The target is the bacterial very short patch repair endonuclease.

Target sequence: MADKLTRVRRSWNMSRIKGRDTRPELRLRSLLHRAGFRFRLHAKQLPGRPDVLLPKYRTAIFVHGCFWHRHPGCLNATTPSTRRKFWQDKFDGNVRRDQRNLAALKAAGWTVYTIWECDLERDAEGAVRRLTNEIRGEG

Starting minibinder: SEEEEFEEAFKSFMEGFMNLFGVDYKFENEEEDMMEFQDFGDGLSREDKQLFMKAFEEFLAQFQ

Modelled complex:
Amino acid sequence: MADKLTRVRRSWNMSRIKGRDTRPELRLRSLLHRAGFRFRLHAKQLPGRPDVLLPKYRTAIFVHGCFWHRHPGCLNATTPSTRRKFWQDKFDGNVRRDQRNLAALKAAGWTVYTIWECDLERDAEGAVRRLTNEIRGEG
Amino acid sequence: SEEEEFEEAFKSFMEGFMNLFGVDYKFENEEEDMMEFQDFGDGLSREDKQLFMKAFEEFLAQFQ
């Protein structure tokens, strides 16, 4: 199982080596770097495997896709019209897992932020500026 | 059952979609494999996410 998933992840990464890849994680990392933050990636041993860690601030950041993580009030968080119970069960499970991961990280002393993909798509610089202001304690 | 048929069709859809990106993935453990699919989808470019949603809507339409 783990070996299969590792091979898939490597293959997927290889297929994305070339071209203009504007993945949300990469946009976040670029903007944090330009704002002067040092960060670490791929915290696989932490609950939920946060996309970005800021050790100086003991902060974990998730980049959530709106569809799977159910961004409240978002037009991208649609619900399929067929098999609605199946999908509601899947989405509810995702939300519960996100809540458990958040609680576990907070219990371990991490400050946790979520940045939604749609906010990065609409105004990445504005979204990251608001995030960094909160991290630095600026209102 | 209809639920089992839908679930099997959805696995095939996910495998086929990942194959378009050169990823040969076989779903065996639904929970772990579903998480990997969601991570794969969240990592797509904006254009490829639009492709996914279009393909996904077409897939769902077959079960109306």

All structures and outcomes here were predicted rather than measured, so real binding may differ.

The first mutant, Gln38→Lys + Arg46→Pro, sent computed binding far down from the starting baseline. Binder Gln38 had rested against target Trp68, and binder Arg46 had grazed target Glu121. No reliable binding arrangement emerged for the mutant. Proline may have disturbed helix 3, or lysine may have fitted poorly beside the tryptophan, but the effects could not be separated.

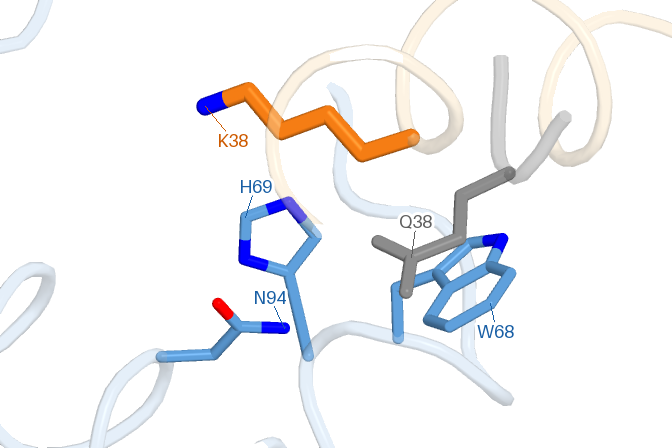
Gln38→Lys near target Trp68, His69 and Asn94, with the old side chain gray, the new one orange and target residues blue. Throughout, dashed lines are the polar contacts of just the one model drawn; some don't hold up in repeat predictions, and the text doesn't count them.

With Glu3→Phe + Asn29→Asp + Phe40→Leu, computed binding fell sharply, and the binder could not be placed with confidence. Binder Glu3 had only brushed target Arg83, and binder Asn29 had no stable partner. Binder Phe40 had leaned on target Trp12, making the loss of its ring a plausible cause.

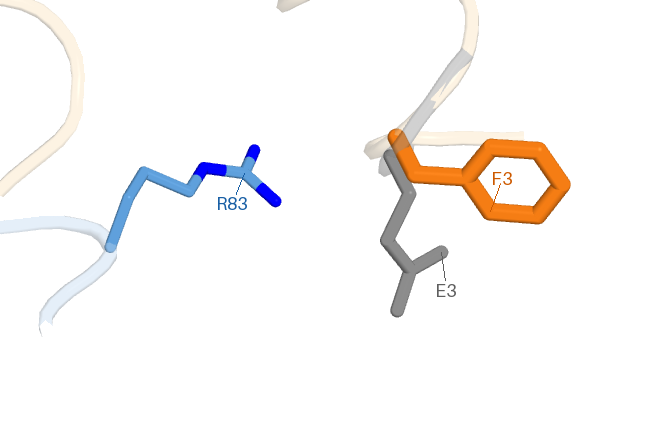
Glu3→Phe beside target Arg83, with the mutant overlaid on the baseline pose.

Glu2→Lys + Glu31→Phe also took computed binding far down, leaving no dependable complex. The two glutamates had only light contact with target Arg83 and Arg97, respectively. Removing negative charge near these arginines may have mattered, though such faint contacts hardly explained so large a loss.

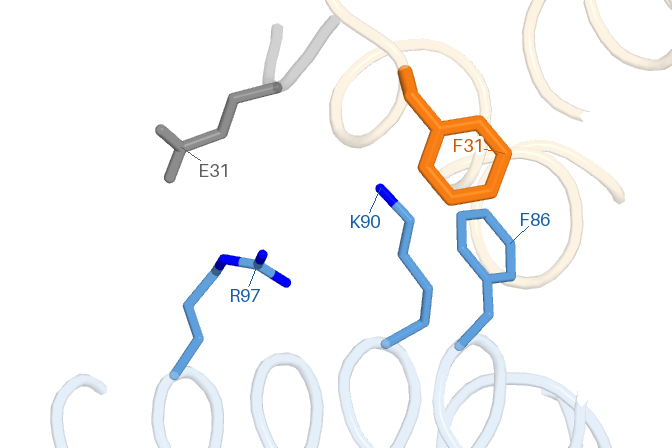
Glu31→Phe with target Phe86, Lys90 and Arg97, the mutant superimposed on the baseline pose.

Computed binding stayed about level with Asp24→Ile + Glu32→Trp, so the baseline was kept. Binder position 24 had no lasting contact either way. The new tryptophan lay against target Phe86 and Lys90, whereas the glutamate had skimmed target Met1 and Leu5. The binder shifted and gained other contacts too, without any net predicted benefit.

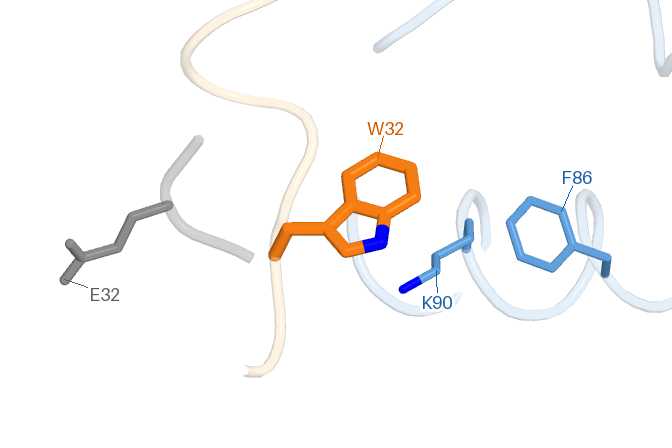
Glu32→Trp near target Phe86 and Lys90, with the old binder overlaid on the new pose.

Glu30→Phe + Lys49→Tyr drove computed binding steeply down. Binder Glu30 had no regular partner, but binder Lys49 had lain against target Glu117 and formed a salt bridge with it. Tyrosine could not supply that charge, a possible explanation, although the mutant's placement was too uncertain to check.

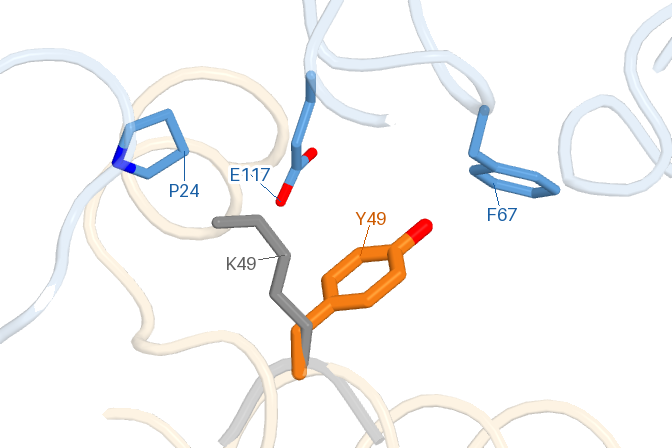
Lys49→Tyr with target Pro24, Phe67 and Glu117, the mutant laid over the baseline pose.

Phe21→Met + Tyr25→Phe raised computed binding, and this mutant became the baseline. Binder Phe21 had made a backbone hydrogen bond to target Ser15, while the methionine settled against target Trp12. Binder position 25 gave up its contacts with target Lys4 and Val8. A flexible, nonpolar methionine may have suited the tryptophan's broad ring, but neither edit was tested alone.

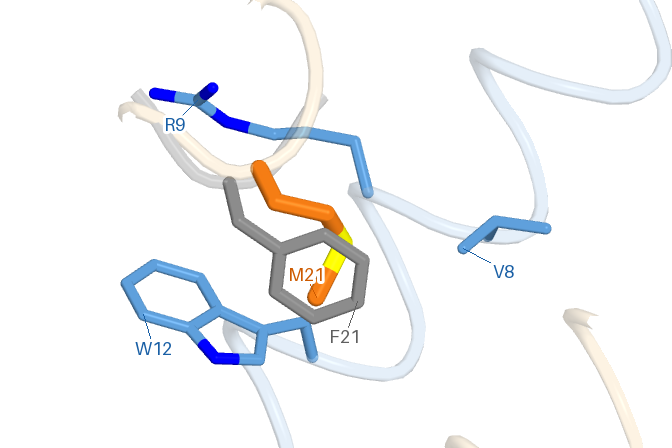
Phe21→Met near target Val8, Arg9 and Trp12, with the old binder superimposed on the new pose.

For Glu7→Phe + Glu30→Trp, computed binding went far down. Binder Glu7 had sat against target Phe86, and binder Glu30 had just reached target Lys90. Neither new ring found a steady partner, and binder Phe10 lost its hold on target Phe86. The acidic side chains probably suited this positively charged neighborhood better.

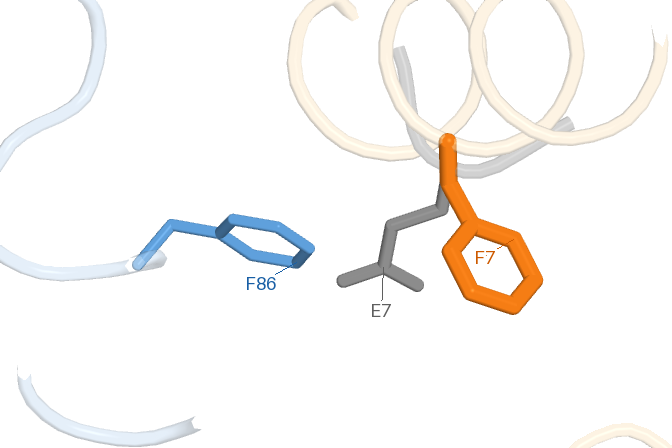
Glu7→Phe beside target Phe86.

A large drop in computed binding followed Phe10→Leu + Phe37→Tyr. The leucine still touched target Phe86 and Trp87. The tyrosine stayed on target Trp68, adding a backbone hydrogen bond to it and a contact with target Lys90. However, the binder shifted: its Met34 and Gln38 left target Trp68, and its Gln38 lost a hydrogen bond to target Asn94. Those losses may have outweighed the gains.

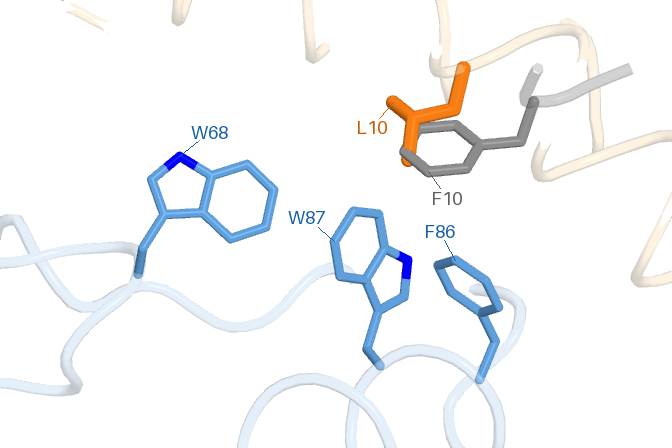
Phe10→Leu among target Trp68, Phe86 and Trp87.

Gln38→Ala + Ala55→Leu lowered computed binding. Binder Ala38 still met target Trp68 but lacked the glutamine's hydrogen bond to target Asn94, while binder position 55 stayed clear of the interface. The missing amide was the likelier cause, and new salt bridges elsewhere apparently did not compensate.

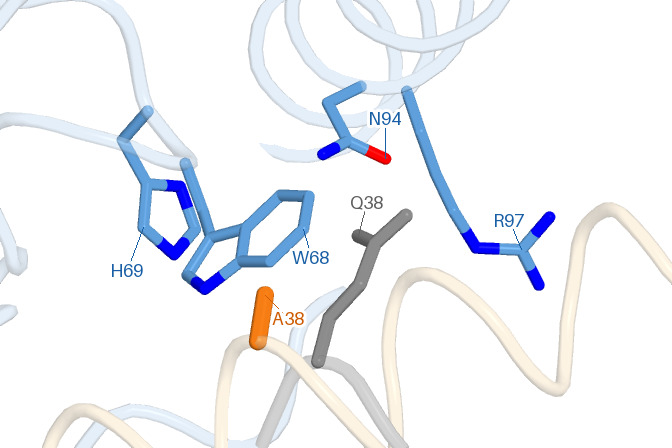
Gln38→Ala with target Trp68, His69, Asn94 and Arg97.

Under Phe17→Gln + Phe52→Met, computed binding plunged, and no convincing complex was predicted. Neither phenylalanine had consistently touched the target in the baseline, so direct contacts did not explain the result. The rings may have supported the binder's own core.

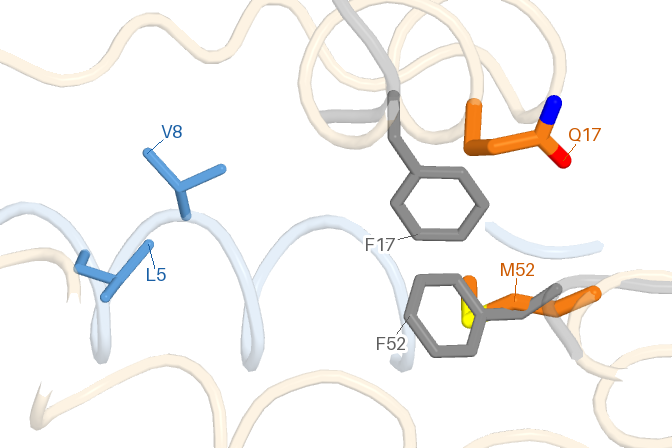
Phe52→Met and Phe17→Gln with target Leu5 and Val8.

Computed binding went up with Glu47→Tyr + Asp48→Phe + Leu60→Thr, and all three edits entered the baseline. Binder position 47, previously unengaged, gained a backbone hydrogen bond to target Asp21. Binder position 48 stayed against target Trp12, now offering it a ring instead of a charge. Binder Thr60 kept the leucine's contacts with target Pro80 and Trp87 and added a backbone hydrogen bond to target Thr82. The binder also moved, and any of these changes could have contributed.

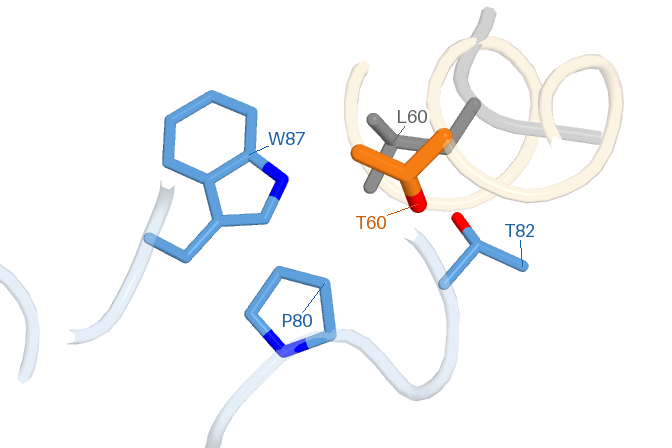
Leu60→Thr beside target Pro80, Thr82 and Trp87.

Met21→Ile + Phe40→Leu + Lys49→Met pulled computed binding down heavily. As the binder shifted, its position 21 moved from target Trp12 to target Ile17, and its position 40 lost target Trp12 without finding a replacement. Binder Met49 met target Phe67 and Trp68, but the salt bridge to target Glu117 was gone. Together with the earlier mutants, this suggested that the ring at 40, the charge at 49, or both mattered.

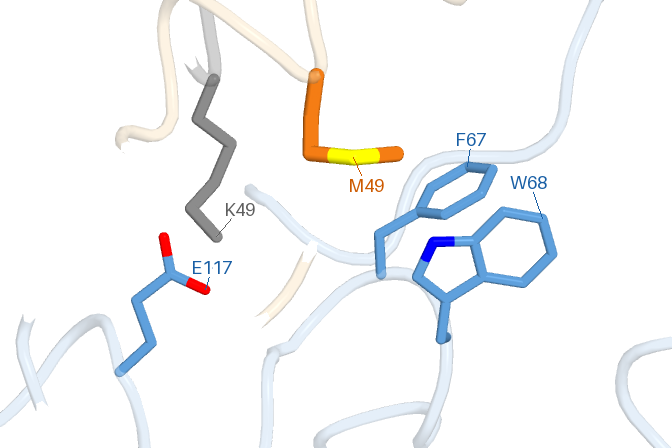
Lys49→Met with target Phe67, Trp68 and Glu117.

With Met35→Trp + Ala61→His, computed binding dropped a long way. The methionine had rested on target Arg97, whereas the tryptophan reached target Phe86, Trp87 and Lys90. Binder position 61 remained at the fringe, near target Thr82. The bulky tryptophan may have displaced its neighbors, since binder Phe10 lost target Phe86 and binder Glu30 lost a salt bridge to target Lys90.

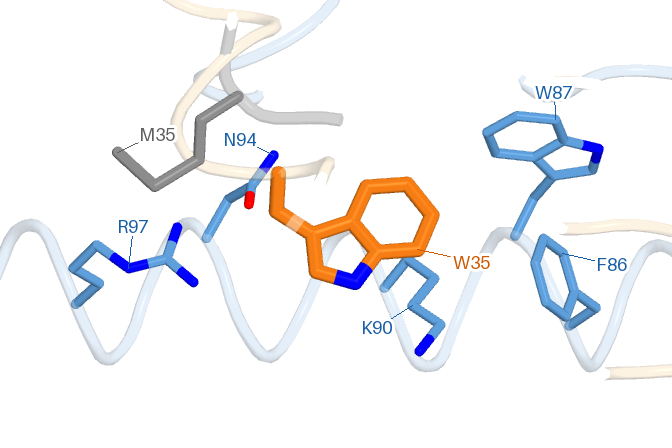
Met35→Trp among target Phe86, Trp87, Lys90, Asn94 and Arg97.

Gly41→Thr + Tyr47→Glu moved computed binding up and set a new baseline. The glycine had no steady contact, while the threonine hydrogen-bonded to target Trp68 and may also have stiffened helix 2. Restoring binder Glu47 removed the backbone hydrogen bond to target Asp21, so that bond appeared dispensable. The binder shifted as well, bringing its Met21 against target Ile17. Neither edit could be credited alone.

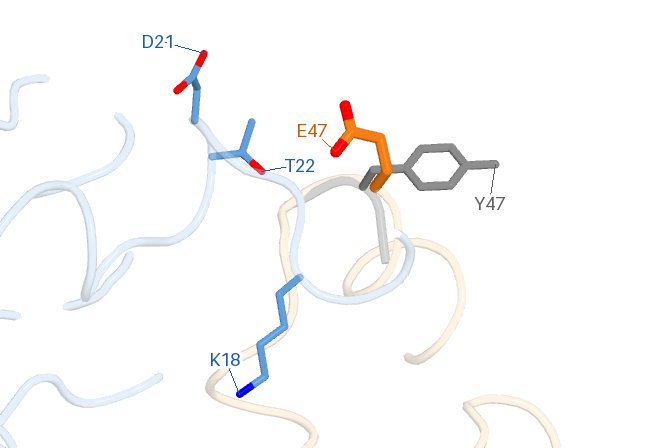
Tyr47→Glu near target Lys18, Asp21 and Thr22.

Computed binding fell steeply for Arg46→Lys + Phe56→Met. The arginine had made a backbone hydrogen bond to target Thr22 and a salt bridge to target Glu121. Lysine kept neither, suggesting that charge alone was insufficient. Binder position 56 retained target Phe67 and Trp87 but exchanged target Pro80 for Trp68 as the binder moved, so losing its flat ring may also have hurt.

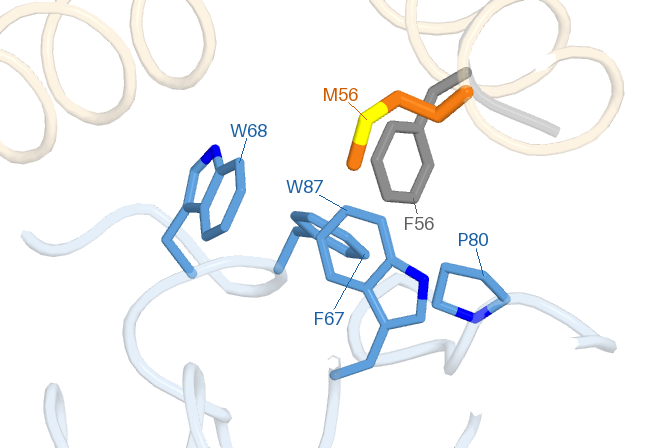
Phe56→Met with target Phe67, Trp68, Pro80 and Trp87.

Phe6→Glu + Glu36→Asp sent computed binding far down. Binder Phe6 had nestled against target Arg83, Phe86 and Trp87. The glutamate formed a salt bridge with that arginine but lost the tryptophan. Binder position 36, unpaired in the baseline, gained salt bridges to target Arg7 and Arg49. The new charge pairs apparently could not offset the lost aromatic packing and the binder's altered position.

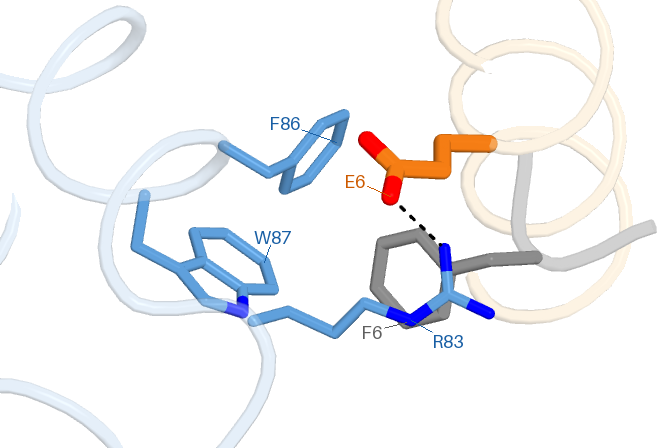
Phe6→Glu beside target Arg83, Phe86 and Trp87.

With Phe6→Asp + Asp24→Tyr + Thr60→Gln, computed binding went down sharply, and no trustworthy arrangement remained. Binder Asp24 had no stable contact, but binder Phe6 and Thr60 had both touched target Trp87. Another acid at position 6 probably hurt, and the longer glutamine may have fitted poorly by target Pro80 and Thr82.

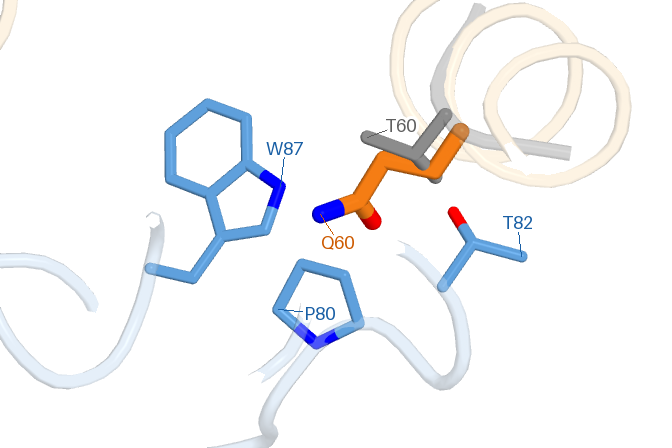
Thr60→Gln near target Pro80, Thr82 and Trp87, with the mutant overlaid on the baseline pose.

The best design overall carried Phe21→Met + Tyr25→Phe + Gly41→Thr + Asp48→Phe + Leu60→Thr. Its computed binding was far above that of the start, and its interface was predicted with confidence.

Final sequence: SEEEEFEEAFKSFMEGFMNLMGVDFKFENEEEDMMEFQDFTDGLSREFKQLFMKAFEEFTAQFQ

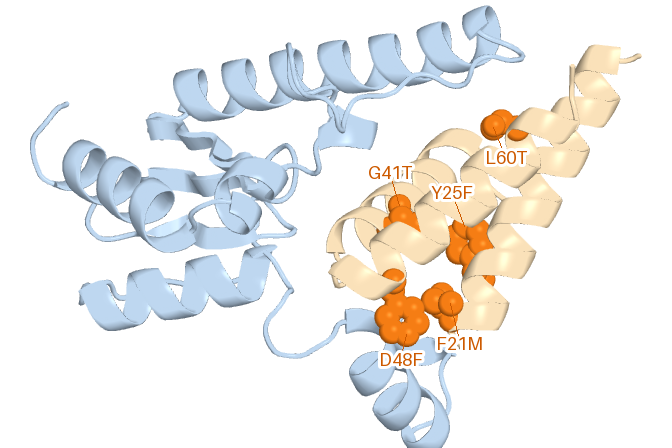
The final complex, with the target pale blue, the binder pale orange and side chains that differ from the start as orange spheres.

The predictions favored a binder that covered the target's aromatic residues with well-fitted hydrophobic side chains. Binder Phe6 and Phe10 covered target Phe86 and Trp87, binder Met34, Phe37 and Phe52 surrounded target Trp68, and binder Met53 and Phe56 met target Phe67. Binder Met21, Phe40, Leu44 and Phe48 formed another nonpolar patch around target Ile17.

Alongside these, the predictions favored neutral polar residues: binder Gln38 for target Asn94, binder Thr41 for target Trp68, and a compact binder Thr60 by target Pro80 and Thr82. The preferred design also matched charges, pairing binder Glu30 and Asp39 with target Lys90 and Arg49, and binder Arg46 and Lys49 with target Glu121 and Glu117.

Because edits came in groups, the lessons for single positions remained inferences. On the binder, the predictions disfavored mutants with an acid at 6, bulky rings at 7, 30 or 35, replacements for Gln38, Arg46 or Lys49, or a lost phenylalanine at 10, 17, 37, 40, 52 or 56. Extra contacts generally did not help when they came at the cost of the existing packing on target Trp68, Phe86 and Trp87.